# Nanobody mutations against an Aeropyrum DUF2299 protein

The target is a DUF2299 domain-containing protein from Aeropyrum, possibly one domain of it: MDEPLDLKNKILAWLADEFNVSVKSLPKNAPLDWAIKAETQAPVKVALVIQKPRGRDVVAVTIGIALSQKHREALSKLGPGAREEFAVSLVRDLIALCPHCRVIAQPNPRDLQTILISRELYSDSLTRQSLIDASVTLVNMFLVTVLKLNQLSQTVRAPRGVDEGYM

The starting binder is a 114-residue nanobody (VHH): QVQLVESGGGLVQVGGSLRLSCVVSGSVANILTLGWYRQAPGKRREMVADIYILGQLAYAGSVKGRFTISRDNAKKTSYLQMNNVKPEDTGVYYCRLDFEDEYWGQGTQVTVSS

The predicted pose of the binder on its target:
């Protein structure tokens, strides 16, 4: 408990320059020693979870990205094969941005609802630089995801006519 | 916005089983926990079971081995399977979602008859 608490306080201090941070309340039997919400400062708010799994010598930086209804509708206009190809292409792009990240299309590529991204860092070699790099990388992966989804919504159209609104 | 709707509550005999469901509506991405709390009359609301963002599970000691939490991401639904229920399991069961904001359902009553 002492080592996880000391690490938590260090991480809070490191993140506070770049993010609005808060510690999440956890029940006693949580599978985590602690969890931190880190939110980007204006103008676009993106929230990350930084967590310390109990009994593991790692810190996990995570983000979940939910597709909007507009994005899901754009995907539904594609055939099943094209939907899967889009999701696989997106996952491939995200892995290229962060080869050390775990990227999961949920519930599956053919029915893309959410992208879950996580990066684990070993606690004993964690630095301010490595934590900030991981955190900013996940924010950038969020932005890439939104940009690709917005392009899809703009290019998947009904029969020729007036351009429709953006996101 | 985000709404949570519980169902499946009711009267159940001691030793019986009941399955609660929680449907999540709205856009939810960054979830630290999605789980179940309960409140007996005159007592504080207590955690029963949680699923954490990376799939980790937590249970209150009083329900471990008897209750199972699960979710179906395609249906945006959390389930609480209650087996071998006891009189002390009586109460209002609330679905809870936490991360950016905390959201609660309206609750569903579970009554265990002896």

Numbering runs sequentially along each chain, without an antibody scheme. The site spans the target's Lys24 to Leu32 loop and strand residues including Ala47, Val49, Gln51, Thr62, Gly64 and Leu116. At the start, the binder's CDR1 lies near target Gly64, CDR2 reaches from the loop to Leu116, and CDR3 meets Lys24 and Ala47.

All structures here are computer models, and every effect on binding is estimated from them rather than measured. Each variant is made from, and compared with, the template, meaning the best design so far. Mutated residues always belong to the binder.

## Leu54 to Val, Asp98 to Trp

Leu54 to Val with Asp98 to Trp is predicted to weaken binding greatly. In the template, CDR2's Leu54 rests against target Thr62 and Leu116, and CDR3's Asp98 forms a salt bridge with target Lys24. The variant cannot be placed reliably. Valine's shorter reach, the lost charge or both may be responsible.

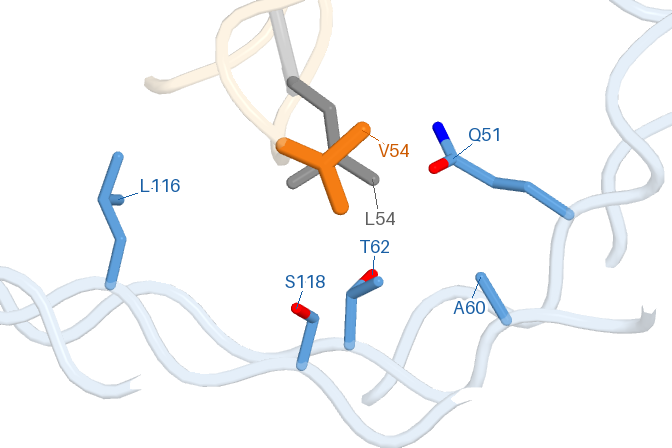
Leu54 to Val near target Thr62 and Leu116, with the old side chain gray, the new one orange and target residues blue. Throughout, dashed lines are the polar contacts of just the one model drawn; the text counts only contacts that most of the models share.

## Ala29 to Gln, Ile53 to Trp

Ala29 to Gln with Ile53 to Trp is expected to hurt. CDR1's Ala29 only grazes target Gly64, Ile65 and Ala66, while CDR2's Ile53 contacts target Leu116. Both replacements are larger and might crowd the surface, but the model settles on no dependable arrangement to show this.

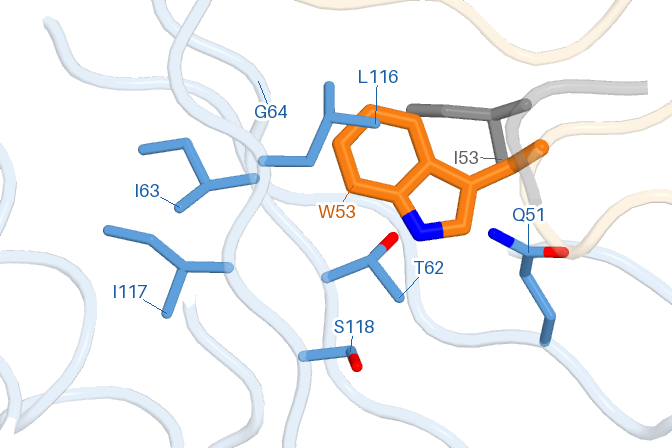
Ile53 to Trp beside target Thr62, Ile63 and Leu116.

## Val28 to Leu, Asp98 to Ile

With Val28 to Leu and Asp98 to Ile, predicted binding is much weaker. CDR1's Val28 hardly meets target Ala66, whereas Asp98 pairs with target Lys24, which isoleucine cannot do. The variant's placement is uncertain, but a second large loss involving Asp98 suggests that the salt bridge matters.

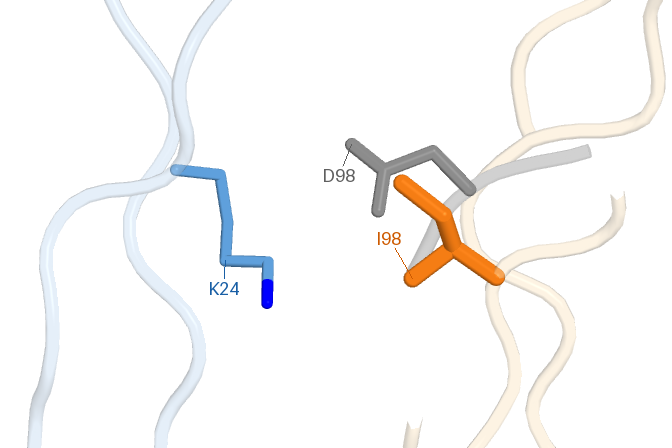
Asp98 to Ile next to target Lys24.

## Ala29 to Leu, Leu57 to Tyr

The variant carrying Ala29 to Leu and Leu57 to Tyr underperforms in silico. Both original residues are peripheral, Ala29 by target Gly64 to Ala66 and CDR2's Leu57 by target Pro31. No trustworthy complex emerges. Position 29 may have little room, though the contacts do not establish a cause.

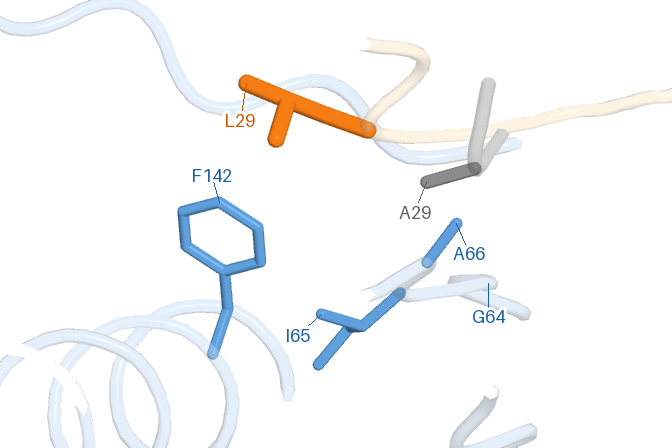
Ala29 to Leu near target Gly64, Ile65 and Ala66.

## Ala29 to Pro, Gln56 to Glu

Ala29 to Pro with Gln56 to Glu leaves predicted binding about the same. Proline skims the same target residues as alanine. In CDR2, glutamate has glutamine's shape and keeps both its contact with target Pro31 and its hydrogen bond to target Gln51. Binder Ile53 and Leu54 pick up target Thr62 and Ser118 respectively, to no clear benefit, and the starting design remains the template.

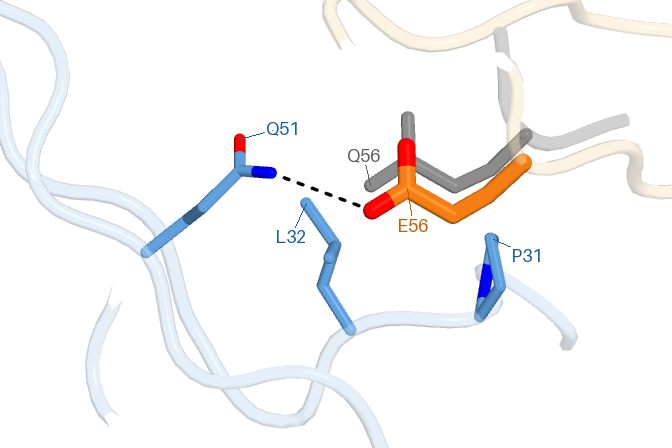
Gln56 to Glu with target Pro31, Leu32 and Gln51.

## Tyr59 to Trp, Phe99 to Glu

Tyr59 to Trp with Phe99 to Glu is predicted to weaken binding. The backbones of CDR2's Tyr59 and CDR3's Phe99 hydrogen-bond to target Asn29 and Lys24 respectively, and the Phe99 ring lies against target Lys37, Ala47, Leu48 and Val49. A carboxylate may suit that mostly nonpolar patch poorly, but with the variant's position unresolved, Trp59 could also be at fault.

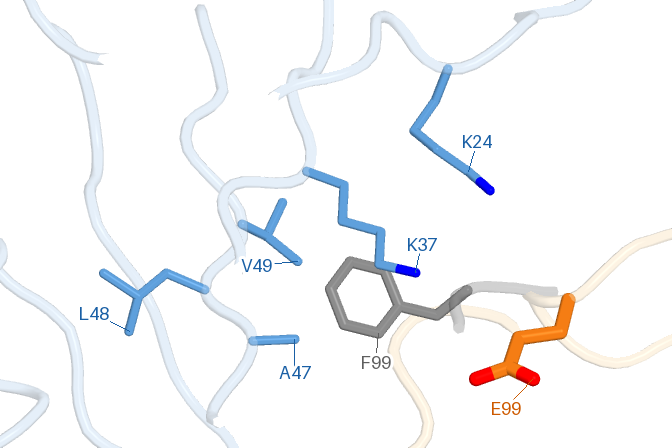
Phe99 to Glu, with the variant laid onto the earlier design's pose, near target Lys24, Lys37, Ala47 and Val49.

## Ala29 to Pro, Ile53 to Met

Ala29 to Pro with Ile53 to Met is predicted to strengthen binding. Where isoleucine reaches only target Leu116, methionine also contacts Val49, Thr62 and Ile63. Its long, flexible side chain plausibly fits this largely hydrophobic surface better. Pro29 just brushes target Ala66, and binder Gln56 loses its hydrogen bond to target Gln51. The earlier neutral Pro29 variant points toward Met53 as the source of the gain, without isolating it. This variant becomes the template.

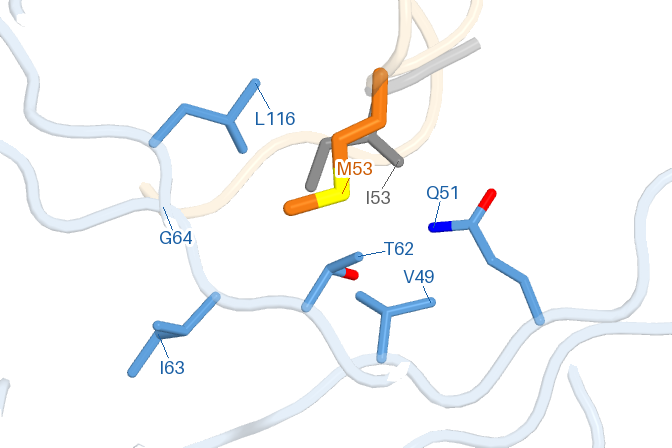
Ile53 to Met among target Val49, Thr62, Ile63 and Leu116.

## Asp50 to Asn, Gln56 to Trp

Asp50 to Asn with Gln56 to Trp is expected to hurt badly. CDR2's Asp50 has only marginal contact with target Pro27, while Gln56 sits against target Pro31. The variant has no credible modelled position. A bulky indole may not fit beside the target loop, although the lost charge could also contribute.

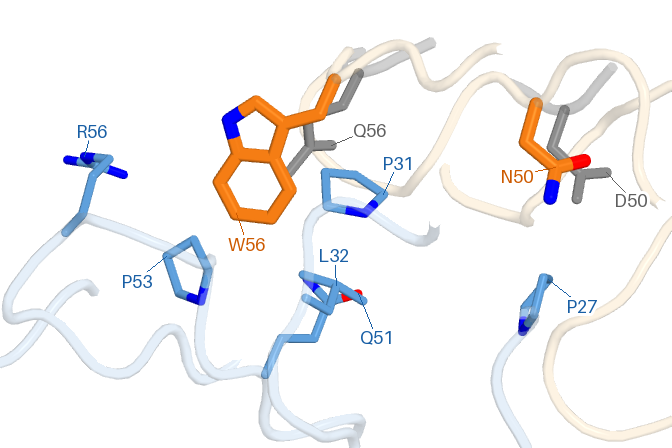
Gln56 to Trp and Asp50 to Asn near target Pro27, Pro31 and Gln51.

## Ala58 to Gly, Asp101 to Lys

The variant with Ala58 to Gly and Asp101 to Lys outperforms the template in silico. CDR2's position 58 stays at the fringe of target Asn29 and Pro31, and CDR3's position 101 makes no lasting contact either way. Elsewhere, framework Met47 gains target Asn29, binder Leu54 gains target Ser118, and binder Gln56 recovers its bond to target Gln51. The benefit may therefore be indirect, perhaps from CDR2 settling differently. Both mutations are carried forward.

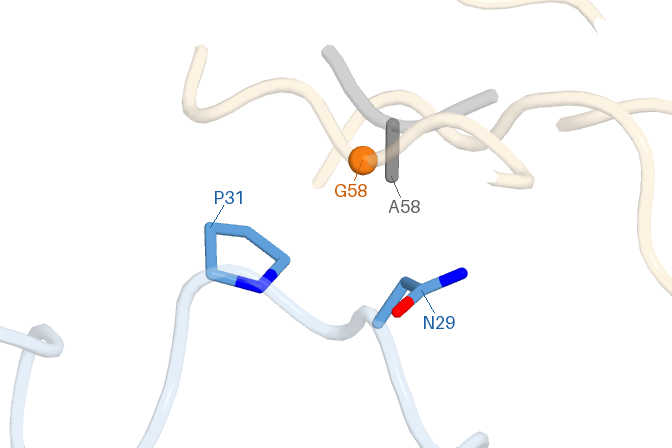
Ala58 to Gly beside target Asn29 and Pro31.

## Tyr52 to Phe, Leu54 to Asp

Predicted binding is far weaker with Tyr52 to Phe and Leu54 to Asp. CDR2's Tyr52 nestles against target Ala30, Pro31 and Leu32, and Leu54 covers target Gln51, Thr62, Leu116 and Ser118. The variant does not dock convincingly. Burying aspartate against Leu116 would probably be costly, and losing the tyrosine hydroxyl may add to that.

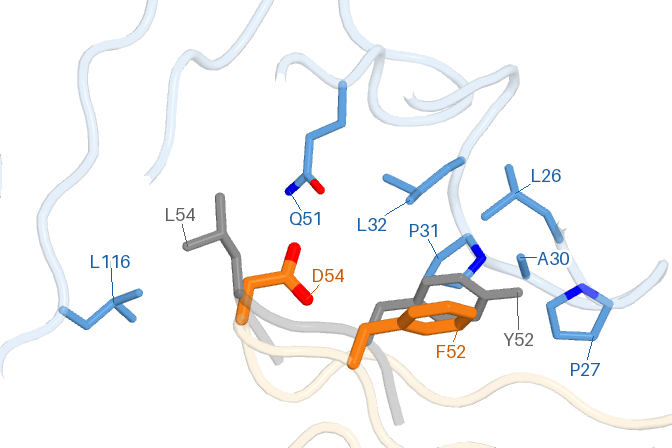
Tyr52 to Phe and Leu54 to Asp near target Pro31, Leu32, Gln51 and Leu116.

## Asp50 to Ser, Tyr52 to Leu

Asp50 to Ser with Tyr52 to Leu underperforms by a wide margin in silico, again without a reliable placement. Asp50 scarcely reaches target Pro27, so the more evident loss is the Tyr52 ring against target Ala30 to Leu32. Aromatic rings stack well on proline, and leucine offers no such flat face to Pro31.

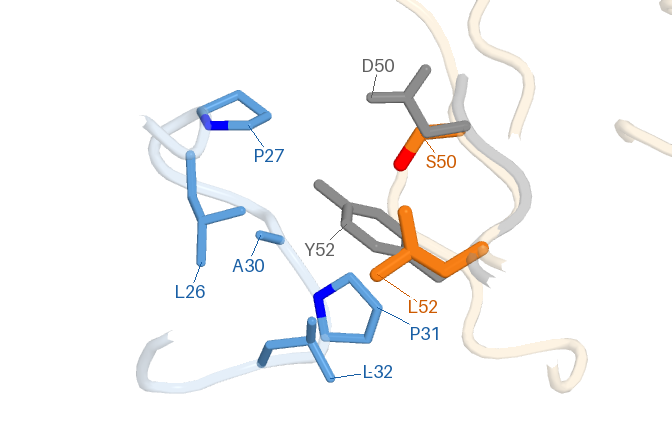
Tyr52 to Leu and Asp50 to Ser, with the variant laid onto the earlier design's pose, near target Pro27, Pro31 and Leu32.

## Pro29 to Ser, Gly58 to Arg

Pro29 to Ser with Gly58 to Arg is expected to hurt. Both formerly marginal positions gain hydrogen bonds to the target backbone, Ser29 at Gly64 and Ala66, and Arg58 at Lys28. Binder Asn30 also gains contacts. However, Arg58 now leans on target Pro27, while binder Met47 loses target Pro27 and Asn29, and binder Leu54 loses target Ser118. The new bonds apparently do not repay the displaced packing.

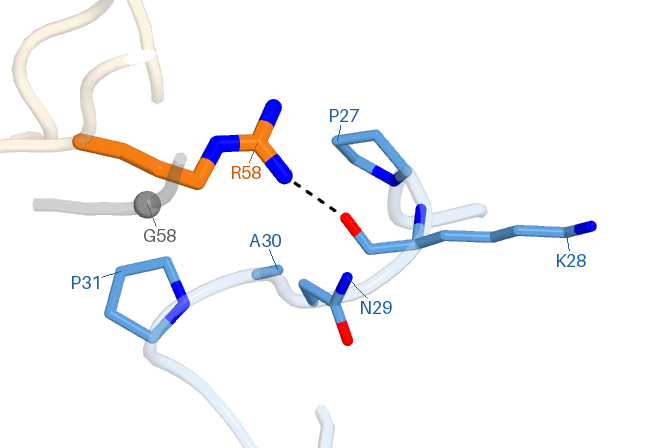
Gly58 to Arg along target Pro27, Lys28 and Asn29.

## Thr33 to Ser, Phe99 to Ser

With Thr33 to Ser and Phe99 to Ser, predicted binding is stronger. CDR1's position 33 has no consistent target contact before or after. In this template, Phe99 retains only its backbone hydrogen bond to target Lys24, which serine preserves. Binder Met53 loses target Val49, but CDR1 engages more closely: Ser27 bonds to the backbone of target Leu67, Pro29 settles on target Ala66, and Asn30 on target Val49. The smaller side chains may allow this adjustment. The pair enters the template.

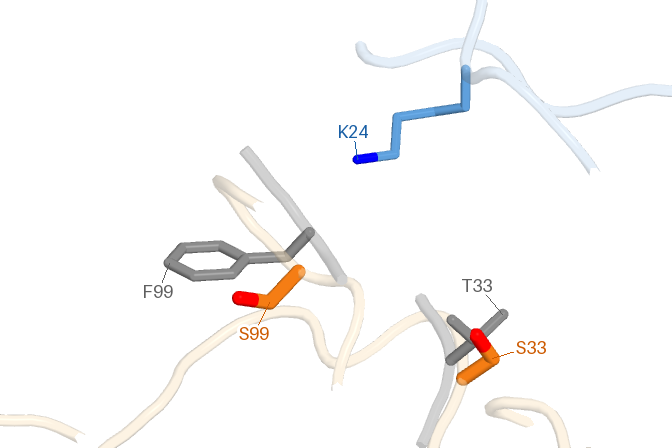
Phe99 to Ser and Thr33 to Ser, shown with target Lys24.

## Tyr52 to Phe, Glu100 to Thr

Tyr52 to Phe with Glu100 to Thr is predicted to weaken binding sharply. The binder shifts, and Phe52 leaves target Ala30 and Pro31 for Lys24, Leu26, Ala35 and Val49, keeping Leu32. CDR3's Glu100 has a salt bridge to target Lys37, though it lies near the like-charged Glu39; threonine instead contacts target Lys45 and Val46. CDR1 trades its recent contacts for others. Either the hydroxyl or the salt bridge may help hold the original orientation.

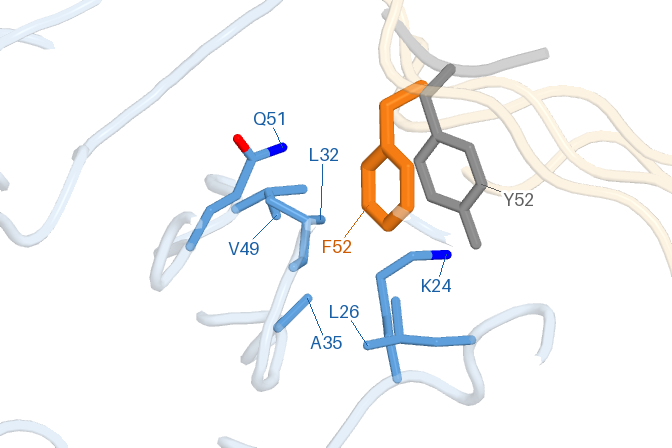
Tyr52 to Phe, with the old binder laid onto the new pose, near target Lys24, Leu26, Leu32 and Val49.

## Val28 to Ile, Leu57 to Phe

Val28 to Ile with Leu57 to Phe makes little difference in silico. The residues still only graze target Ala66 and Pro31 respectively, so their extra bulk seems to find little to cover. Binder Leu32 loses target Ala35, and the template is unchanged.

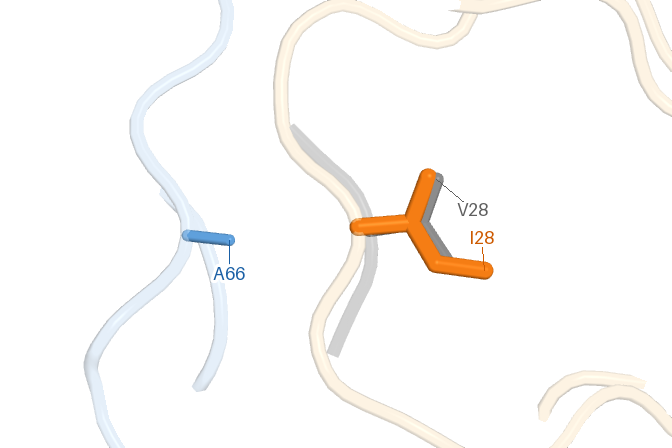
Val28 to Ile beside target Ala66.

## Met53 to Lys, Ser99 to Phe

Met53 to Lys with Ser99 to Phe is expected to hurt considerably. Lysine keeps methionine's contacts with target Thr62, Ile63 and Leu116 and adds a hydrogen bond to Thr62, but probably pays for bringing a charge there. Phe99 keeps the backbone bond to target Lys24. Binder Ser27 loses target Leu67, and binder Asn30 loses Val49 and a bond to Gly64, so the restored ring may also unsettle CDR1.

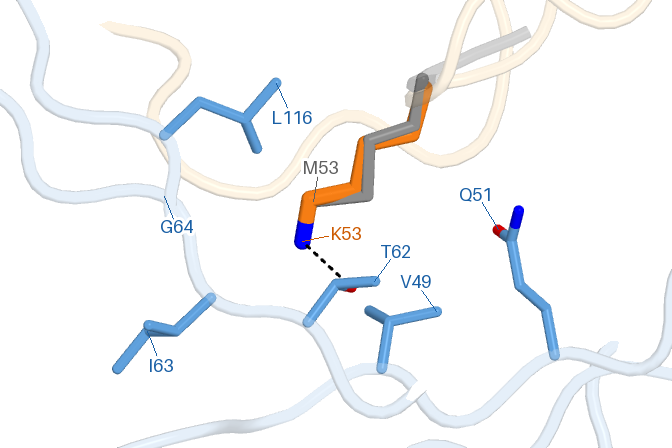
Met53 to Lys among target Thr62, Ile63 and Leu116.

## Asp50 to Asn, Ser99 to Ala

Predicted binding is essentially unchanged by Asp50 to Asn with Ser99 to Ala. Position 50 stays on the edge of target Pro27, and alanine keeps the bond to target Lys24, which needs only the backbone. Binder Met47 loses target Asn29. This tolerance of Asn50 suggests that Trp56 drove the earlier loss in which they were paired. Neither mutation is kept.

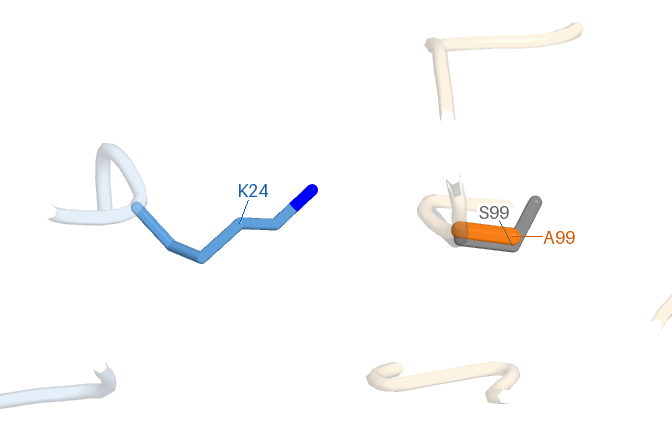
Ser99 to Ala next to target Lys24.

## Asn30 to Leu, Gln56 to Glu

Asn30 to Leu with Gln56 to Glu heavily underperforms in silico. CDR1's Asn30 hydrogen-bonds to the backbone of target Ala47 and Gly64; leucine keeps only the contact with Val49. Binder Ser27, Pro29 and Leu32 also lose contacts. Glu56 keeps target Pro31, adds target Leu32 and Gln51, and was part of a neutral variant earlier, so the missing asparagine amide is the likelier cause.

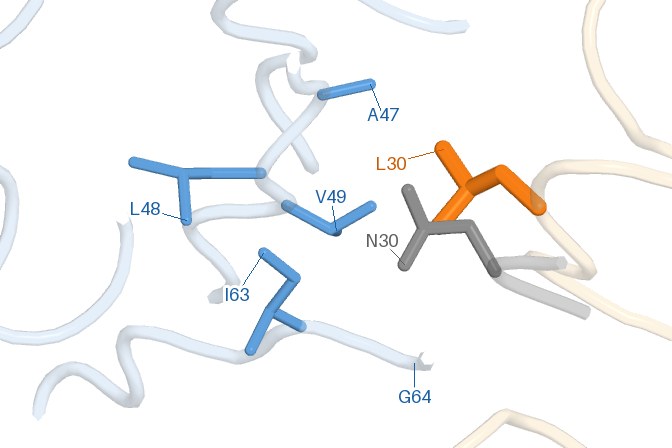
Asn30 to Leu near target Ala47, Val49 and Gly64.

## The final design

The best design carries Ala29 to Pro, Thr33 to Ser, Ile53 to Met, Ala58 to Gly, Phe99 to Ser and Asp101 to Lys. It is predicted to bind far more strongly than the start, with a confidently modelled interface.

Its sequence is: QVQLVESGGGLVQVGGSLRLSCVVSGSVPNILSLGWYRQAPGKRREMVADIYMLGQLGYAGSVKGRFTISRDNAKKTSYLQMNNVKPEDTGVYYCRLDSEKEYWGQGTQVTVSS

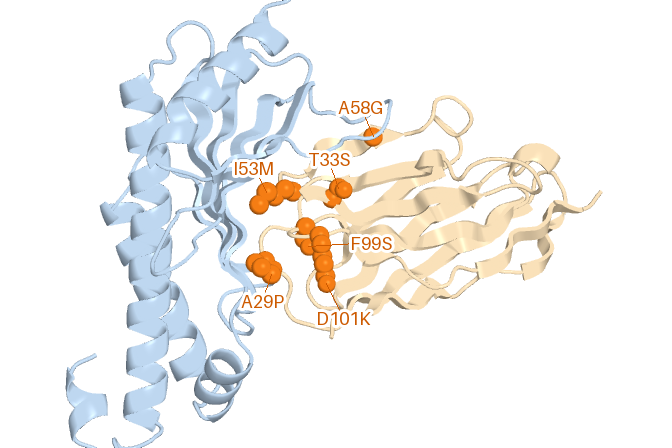
The whole final complex, with the target pale blue, the binder pale orange and the side chains that differ from the start as orange spheres.

## What this target wants from a binder

Because the mutations come in pairs, preferences at single positions are inferences. The predictions favor uncharged, hydrophobic CDR2 side chains over target Thr62 and Leu116: flexible methionine at binder position 53 and leucine at 54. They also favor Tyr52 against target Ala30 to Leu32, Asn30 bonding to the backbone of target Ala47 and Gly64, and Asp98 paired with target Lys24. Glu100, opposite target Lys37, may help too.

Around these anchors, the predictions favor compact binder residues: proline at 29, glycine at 58, and serine or alanine at 99, where the backbone makes the bond. They argue against charge at 53 or 54, tryptophan at 53 or 56, replacing Asn30, Tyr52 or Asp98, and adding hydrogen bonds at the expense of existing packing.